A valine on one strand of our target sits at the heart of the binding site, where a nanobody meets both its side chain and its backbone. The target is a sigma 54 modulation/S30EA-like ribosomal protein from Nocardia.

Here is the target sequence: MQIQVNTDSTITGSADLVQQAEATIGTHLERFADQLTRVEVHLSDQNGAKGGSDDIKCVLEARPAGQPPVVVTHRAGSVEASYTGAAEEMNRLLTSRYGKLRHTKGGESIRHLPVD

And here is the starting nanobody: QVQLQESGGGLVQAGGSLRLSCAASGYSVSDAVMAWYRQAPGKEREFVAAIGIFGGTDYADSVKGRFTISRDNAKNTVYLQMNSLKPEDTAVYYCAADYPESGGNKEYWGQGTQVTVSS

Backbone model:
């Protein structure tokens, strides 16, 4: 499972930020590591130059092998809270959608892939 | 409120081409995973192609190299270019959106457009 972390111009990206985000996301999605080829993470500050409340947005897109991507969006008051919350939401979504597929027969939803 | 409208289906000879369109209203196609699915009579609906929020594309093995998904944000429309069509591609094609919202994802589906490929 490859994790790519991107920030837009409103957030200063750093090696420490990227490393912490990769570790947190990797831990939350560990049980899907063999099923995911790539996880793409985008962080932005929704307040930008316009003002308003602190609102960090994390868009997290997970790419199961041979399946359509799955996406979640989470907003929080800090960068760390935003990507941690997104990782938790993705874990719940993948658990509901794909948890049975790897260990049982049959499909669950209309997004279920035909390869089973 | 959110609606997806497919168009461009029809009858085509094997080896031919069609371009399907999916026009969205009530949300932006750039904020969702947009996908095409198809269903032949008596079969399960199957994945065809998807375009992610960040522009990455994914295809079912059966259509790789023949089909291309694309997105026009200005027209709020997603396309499926289908080349080198085979009788096995005959199905109802559905546009789908997986839109992330606060409190969970929302799935939206179009009504489908028929594609028939004759030998």
């Amino acid at each position: 499972m490859q994790i790519q972390v991107n920030t837009d111009s409103t957030i200063t990206g750093s090696a420490d930020l990227v490393q912490q985000a990769e570790a947190t996301i990797g831990t939350h999605l560990e049980r899907f590591a063999d099923q995911l080829t790539r996880v793409e993470v985008h962080l932005s500050d929704q307040n930008g130059a316009k003002g308003g409340s602190d609102d960090i947005k994390c868009v997290l897109e997970a790419r199961p092998a041979g399946q359509p991507p799955v996406v979640v969006t989470h907003r929080a008051g800090s960068v760390e809270a935003s990507y941690t919350g997104a990782a938790e939401e993705m874990n719940r979504l993948l658990t509901s959608r794909y948890g049975k597929l790897r260990h049982t027969k049959g499909g669950e939803s209309i997004r279920h892939l035909p390869v089973d | 409120q959110v609606q997806l409208q497919e168009s461009g289906g029809g009858l085509v000879q094997a080896g031919g081409s069609l371009r399907l369109s999916c026009a969205a209203s009530g949300y932006s196609v750039s904020d969702a995973v947009m996908a095409w699915y198809r269903q032949a009579p008596g079969k399960e609906r199957e994945f065809v192609a998807a375009i992610g929020i960040f522009g990455g594309t994914d295809y079912a093995d059966s259509v790789k190299g023949r089909f291309t998904i694309s997105r026009d944000n200005a027209k709020n429309t997603v396309y499926l270019q289908m080349n080198s069509l085979k009788p096995e591609d005959t199905a109802v094609y559905y546009c789908a959106a997986d839109y992330p919202e606060s409190g969970g994802n929302k799935e939206y589906w179009g009504q489908g457009t028929q594609v028939t490929v004759s030998s």

Every structure, and every gain, loss or tie, is a computed estimate rather than a measurement. Numbering runs sequentially along each chain, without an antibody scheme.

That valine is the target's Val71. The binder's Val33, Ile53 and Pro100 gather around its side chain, and Asn105 hydrogen-bonds to its backbone. Farther out, acidic binder residues pair with the target's Arg63 and Arg97. Each variant carries substitutions in the best binder so far, which we call the incumbent, and is compared with it.

## Val33Phe

In the Val33Phe variant, the binder's predicted hold on the target is far weaker. Val33, in CDR1, rests against the target's Pro69 and Val71. With phenylalanine there, no reliable binding arrangement emerges, so we can only infer that the ring is too bulky for the space.

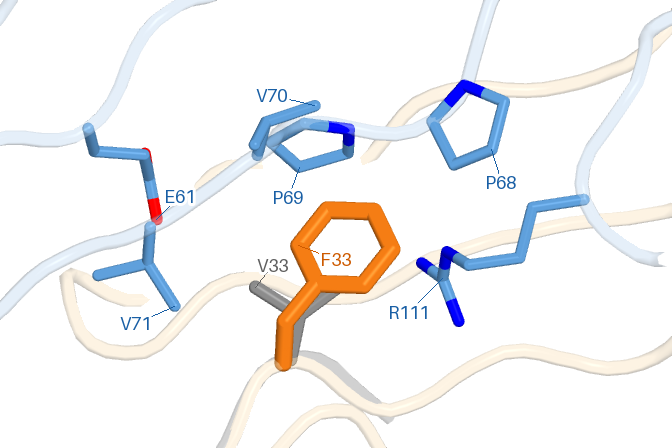
Val33Phe is laid onto the earlier pose near target Pro69 and Val71, with the old side chain gray, the new one orange and target residues blue. Here and below, any dashes link polar atoms that lie close in one sampled model; the text goes by what most predictions agree on, which may be fewer bonds.

## Val33Ile + Asn105Trp

The modelled interaction made by Val33Ile + Asn105Trp loses a great deal of strength against the incumbent. Both original residues touch target Val71, and both replacements are larger. Crowding is plausible, but the complex is too uncertain to inspect, and we cannot separate the two substitutions.

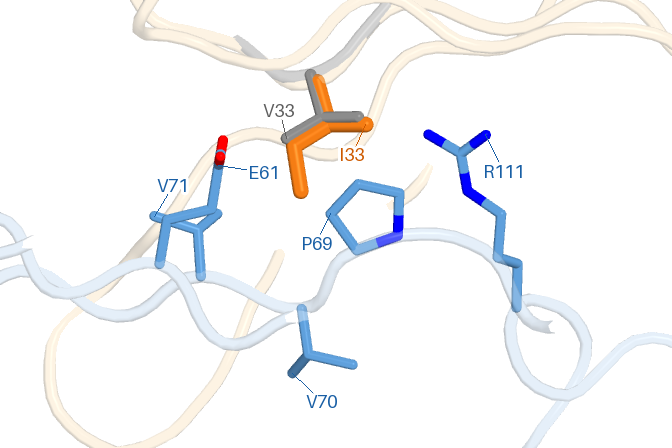
Val33Ile is shown with target Pro69, Val70 and Val71.

## Ala50Leu

The Ala50Leu variant is predicted to engage the target far less strongly than the incumbent does. In CDR2, the methyl group of Ala50 lies against target Pro68. Leucine leaves the binder without a dependable placement, perhaps because its longer side chain holds the surfaces apart.

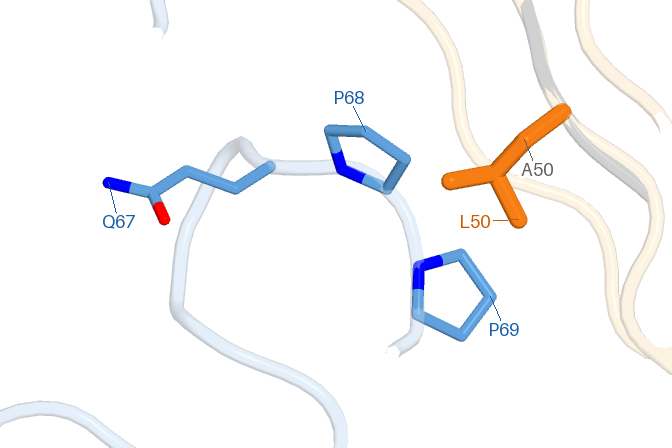
Ala50Leu is overlaid on the earlier pose beside target Gln67, Pro68 and Pro69.

## Gly52Asn + Ile53Asn

Incorporating Gly52Asn + Ile53Asn is expected to reduce affinity sharply. The binder's Gly52 only grazes target Glu61 and Pro69, while Ile53 covers Val71 and makes a backbone hydrogen bond to Glu61. The new geometry is unresolved. Added bulk at 52 or lost hydrophobic contact at 53 could each be responsible.

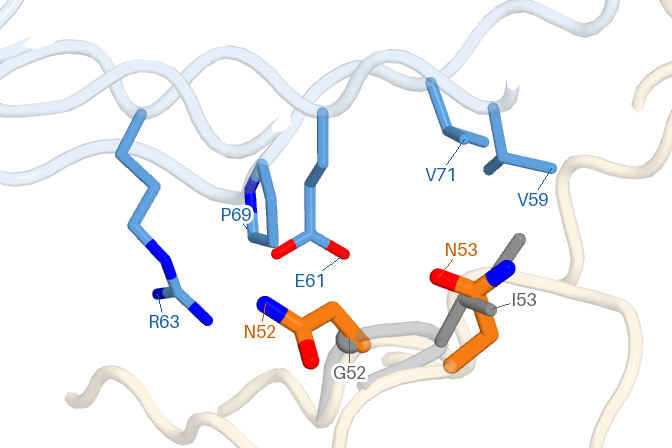
Gly52Asn + Ile53Asn is placed on the earlier pose near target Glu61, Pro69 and Val71.

## Asp58Glu

With Asp58Glu, the binder's computed hold on the target is stronger. Asp58, in CDR2, forms a salt bridge with target Arg63. Glutamate instead lies against that arginine and hydrogen-bonds to the backbone of target Gly66, apparently using its extra methylene to reach the loop. This variant becomes the incumbent.

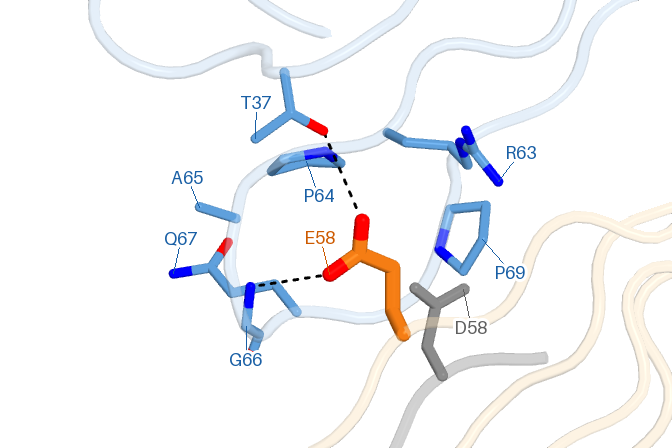
Asp58Glu appears with target Arg63, Gly66 and Gln67.

## Ile53Val

The interaction made by the Ile53Val variant gains predicted strength over the incumbent. Valine keeps both the backbone hydrogen bond to target Glu61 and the packing against Val71. The smaller branched side chain may fit more comfortably, though the contacts alone do not explain the gain. We carry Val53 forward alongside Glu58.

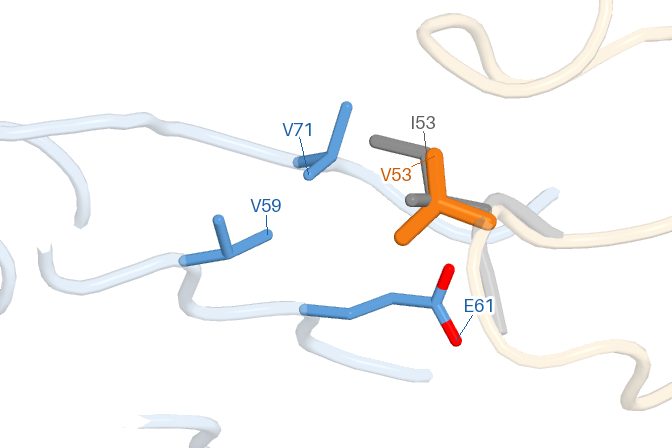
Ile53Val is shown near target Val59, Glu61 and Val71, with the old binder laid onto the new pose.

## Val33Ile + Phe54Asp

The Val33Ile + Phe54Asp variant is modelled as engaging the target far less strongly than the incumbent. The binder's Phe54, in CDR2, spreads across target Glu40, His42, Val59 and Glu61. Aspartate would remove that ring and put negative charge beside the glutamates. However, no trustworthy pose results, and the extra bulk at 33, near target Pro69 and Val71, may also contribute.

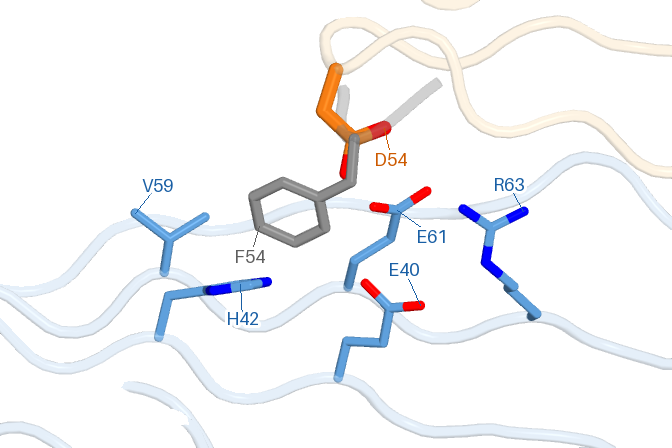
Phe54Asp is shown among target Glu40, His42, Val59 and Glu61.

## Gly52Ser + Glu107Lys

Incorporating Gly52Ser + Glu107Lys reduces predicted affinity. Serine gains a hydrogen bond to target Glu61 and presses against Pro69. In CDR3, Glu107, which in the incumbent merely brushes target Arg111, becomes a positive charge close to target Arg97. Repulsion may outweigh the new bond, but the binder also shifts position, and neither substitution is tested alone.

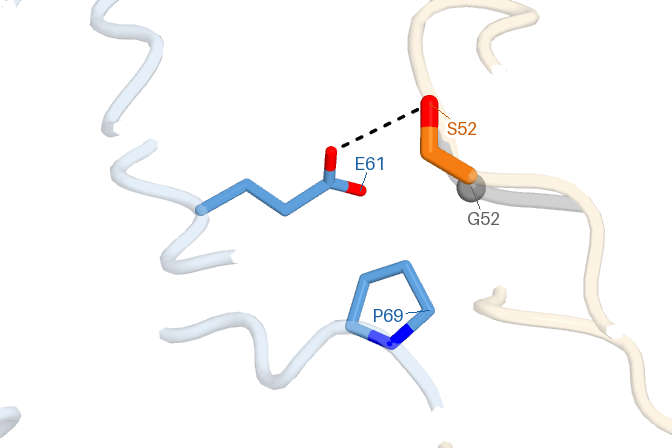
Gly52Ser appears beside target Glu61 and Pro69.

## Val53Lys

In the Val53Lys variant, the binder's modelled hold is far weaker. Lysine keeps the contacts with target Glu61 and Val71 and also reaches Val59. Elsewhere, binder Glu107 gains a salt bridge to target Arg97, while binder Pro100 loses touch with Thr73. These contacts hardly account for so large a drop. One possible cost is placing a charged side chain among the target's valines.

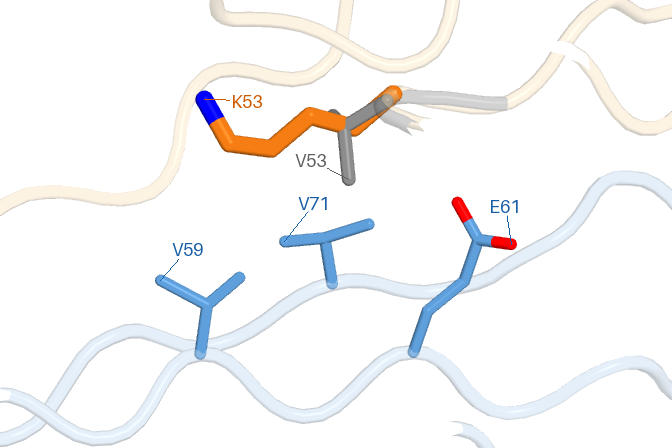
Val53Lys is shown with target Val59, Glu61 and Val71.

## Ala50Gly + Glu107Asp

The interaction made by Ala50Gly + Glu107Asp keeps roughly the incumbent's predicted strength. Glycine gives up target Pro68 and only skims Pro69, while aspartate scarcely reaches Arg97. Binder Val33 picks up target Val70, but binder Thr57 loses its backbone hydrogen bond to Arg63, and Glu58 loses the salt bridge it now makes there. Gains and losses may offset each other, and the incumbent stays.

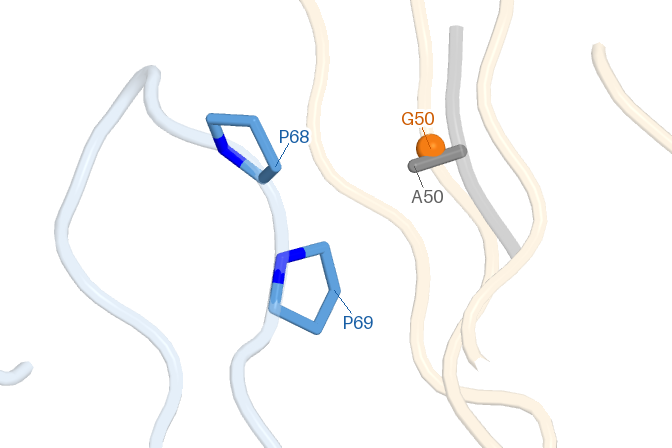
Ala50Gly appears next to target Pro68 and Pro69.

## Pro100Val

The Pro100Val variant is expected to engage the target less strongly than the incumbent does. This CDR3 proline lies along target Val71, Val72 and Thr73, whereas valine reaches only Val71. The salt bridge from binder Asp98 to target Arg97 also disappears, suggesting that proline's rigid ring helps position the surrounding loop.

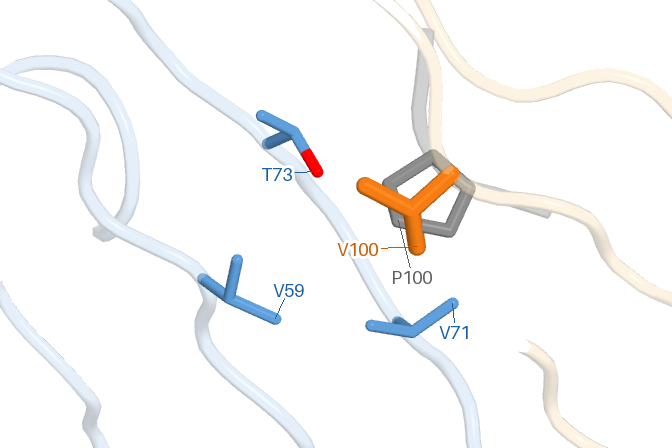
Pro100Val is shown near target Val71 and Thr73, with the old binder superimposed on the new pose.

## Val33Trp

Incorporating Val33Trp cuts computed affinity steeply. A compact side chain against target Pro69 and Val71 gives way to the largest available, and the binder can no longer be placed with confidence. As with phenylalanine, lack of room is the likely explanation.

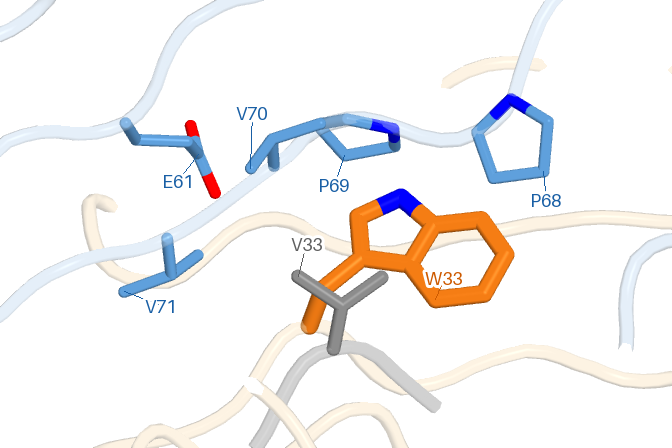
Val33Trp appears with target Glu61 and Pro68 through Val71.

## Phe54Trp

In the Phe54Trp variant, the binder's predicted hold is weaker. Tryptophan covers the same target residues as phenylalanine: Glu40, His42, Val59 and Glu61. The contacts therefore leave the loss unexplained, although the smaller ring may simply match this surface better.

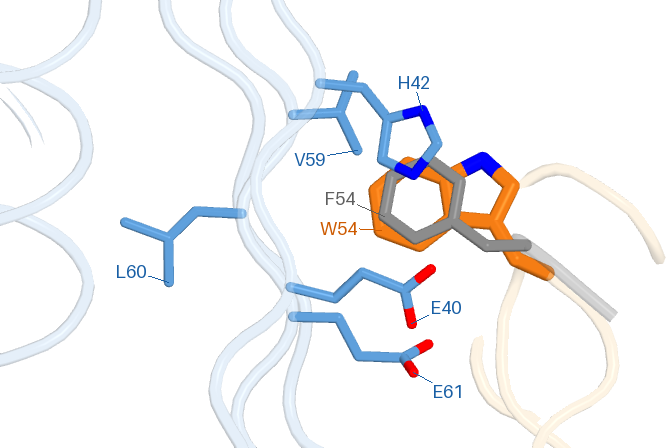
Phe54Trp is shown against target Glu40, His42, Val59 and Glu61.

## Glu58Asp

The modelled interaction made by Glu58Asp keeps about the strength of the incumbent, which we retain. Either acid forms a salt bridge with target Arg63, and binder Val33 adds contact with target Val70. Notice that we have reversed an earlier favorable substitution at no clear cost. The value of the extra length may depend on context, since position 53 has changed in between.

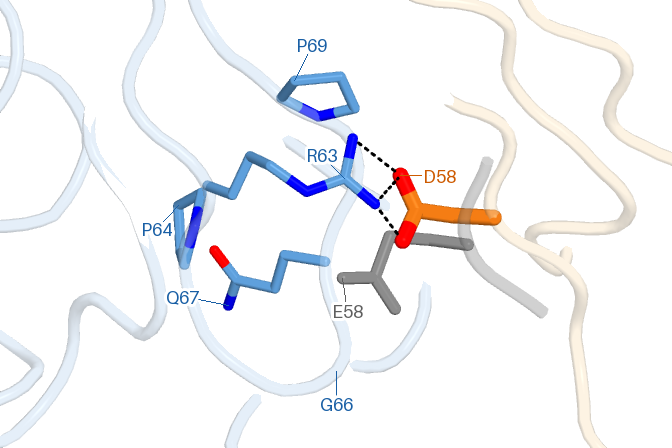
Glu58Asp appears near target Arg63, Gly66 and Gln67.

## Val33Asn

The Val33Asn variant is predicted to engage the target far less strongly than the incumbent. Asparagine still touches target Pro69 and Val71, and even adds a hydrogen bond to the Pro69 backbone. Presumably that bond cannot repay the cost of stripping water from an amide. Taken with the aromatic variants, this suggests that both size and polarity matter here.

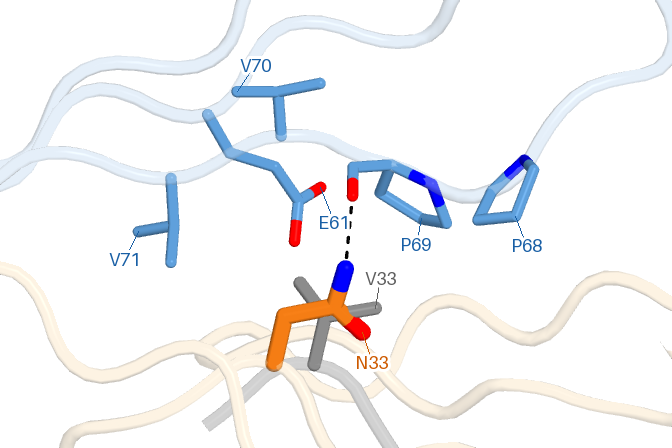
Val33Asn is shown beside target Pro69, Val70 and Val71.

## Phe54His

Incorporating Phe54His is expected to reduce affinity greatly. Histidine hydrogen-bonds to target His42 and stays against His42 and Val59, but no longer covers Glu40 or Glu61. A smaller, more polar ring seems a poor exchange for phenylalanine's broad nonpolar face.

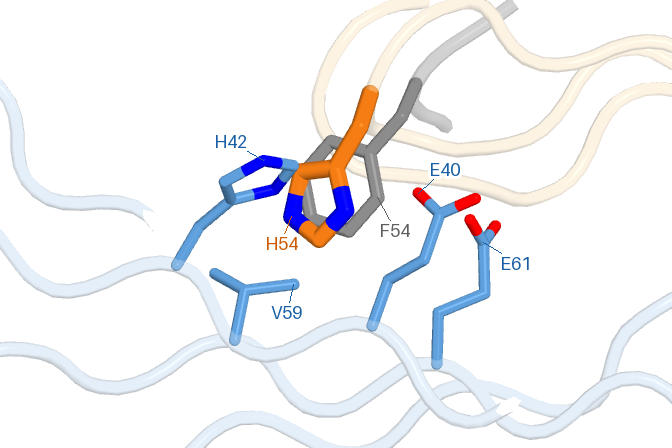
Phe54His appears among target Glu40, His42, Val59 and Glu61.

## Glu58Thr + Glu107Val

In the Glu58Thr + Glu107Val variant, the binder's computed hold on the target is stronger. Threonine trades the salt bridge to target Arg63 for packing against Gly66 and Gln67. Valine replaces a glancing contact with target Arg111 by settling onto Leu113 and Pro114.

Elsewhere, binder Val33 gains target Val70, and the framework joins in: Tyr37 meets target Leu113, and Arg45 makes a backbone hydrogen bond to target His112. A nonpolar residue at 107 may help the target's C-terminal loop lie against the binder, though we cannot credit either substitution alone. Both are kept.

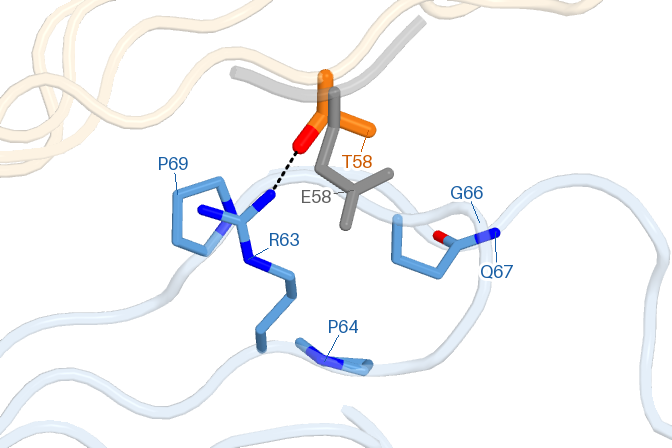
Glu58Thr is shown with target Arg63, Gly66 and Gln67.

## What this target wants

The best design in the series carries Ile53Val + Asp58Thr + Glu107Val relative to the start. Its predicted binding is far better, and its interface is modelled with confidence.

Here is its sequence: QVQLQESGGGLVQAGGSLRLSCAASGYSVSDAVMAWYRQAPGKEREFVAAIGVFGGTTYADSVKGRFTISRDNAKNTVYLQMNSLKPEDTAVYYCAADYPESGGNKVYWGQGTQVTVSS

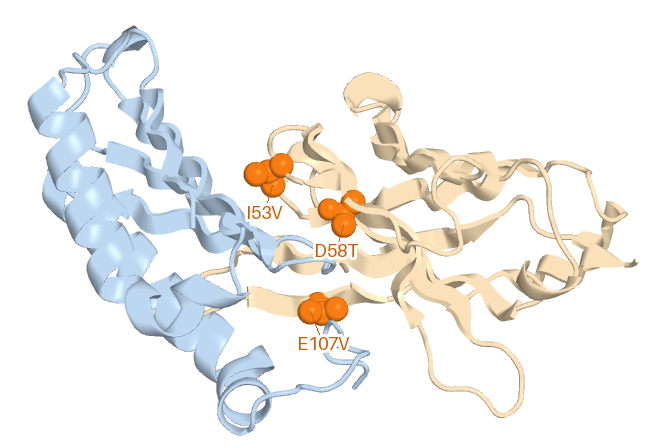
The final complex is shown with the target pale blue, the binder pale orange and the side chains that differ from the start as orange spheres.

So what do the predictions favor? Around the target's Pro68 to Thr73, they favor compact, nonpolar binder residues: valines at 33 and 53, proline at 100 and something small at 50. Over target Glu40, His42, Val59 and Glu61, they prefer phenylalanine at binder position 54 to either tryptophan or histidine. Supporting contacts run from binder Phe47 to target Pro68, from Asp98 to Arg97, and from Asn105 to the Val71 backbone, though none is tested in isolation.

There is more freedom at binder positions 58 and 107, where threonine and valine together are favored over a pair of glutamates. In that design, Val107 joins framework residues Tyr37, Arg45 and Trp109 in receiving the target's loop from His112 to Val115.

The predictions discourage bulk at binder positions 33 and 50, polar or charged side chains at 33, 53 and 54, and possibly positive charge near target Arg97. Several variants gain a hydrogen bond or salt bridge and still lose predicted affinity, so on this surface, close nonpolar fit appears to come first.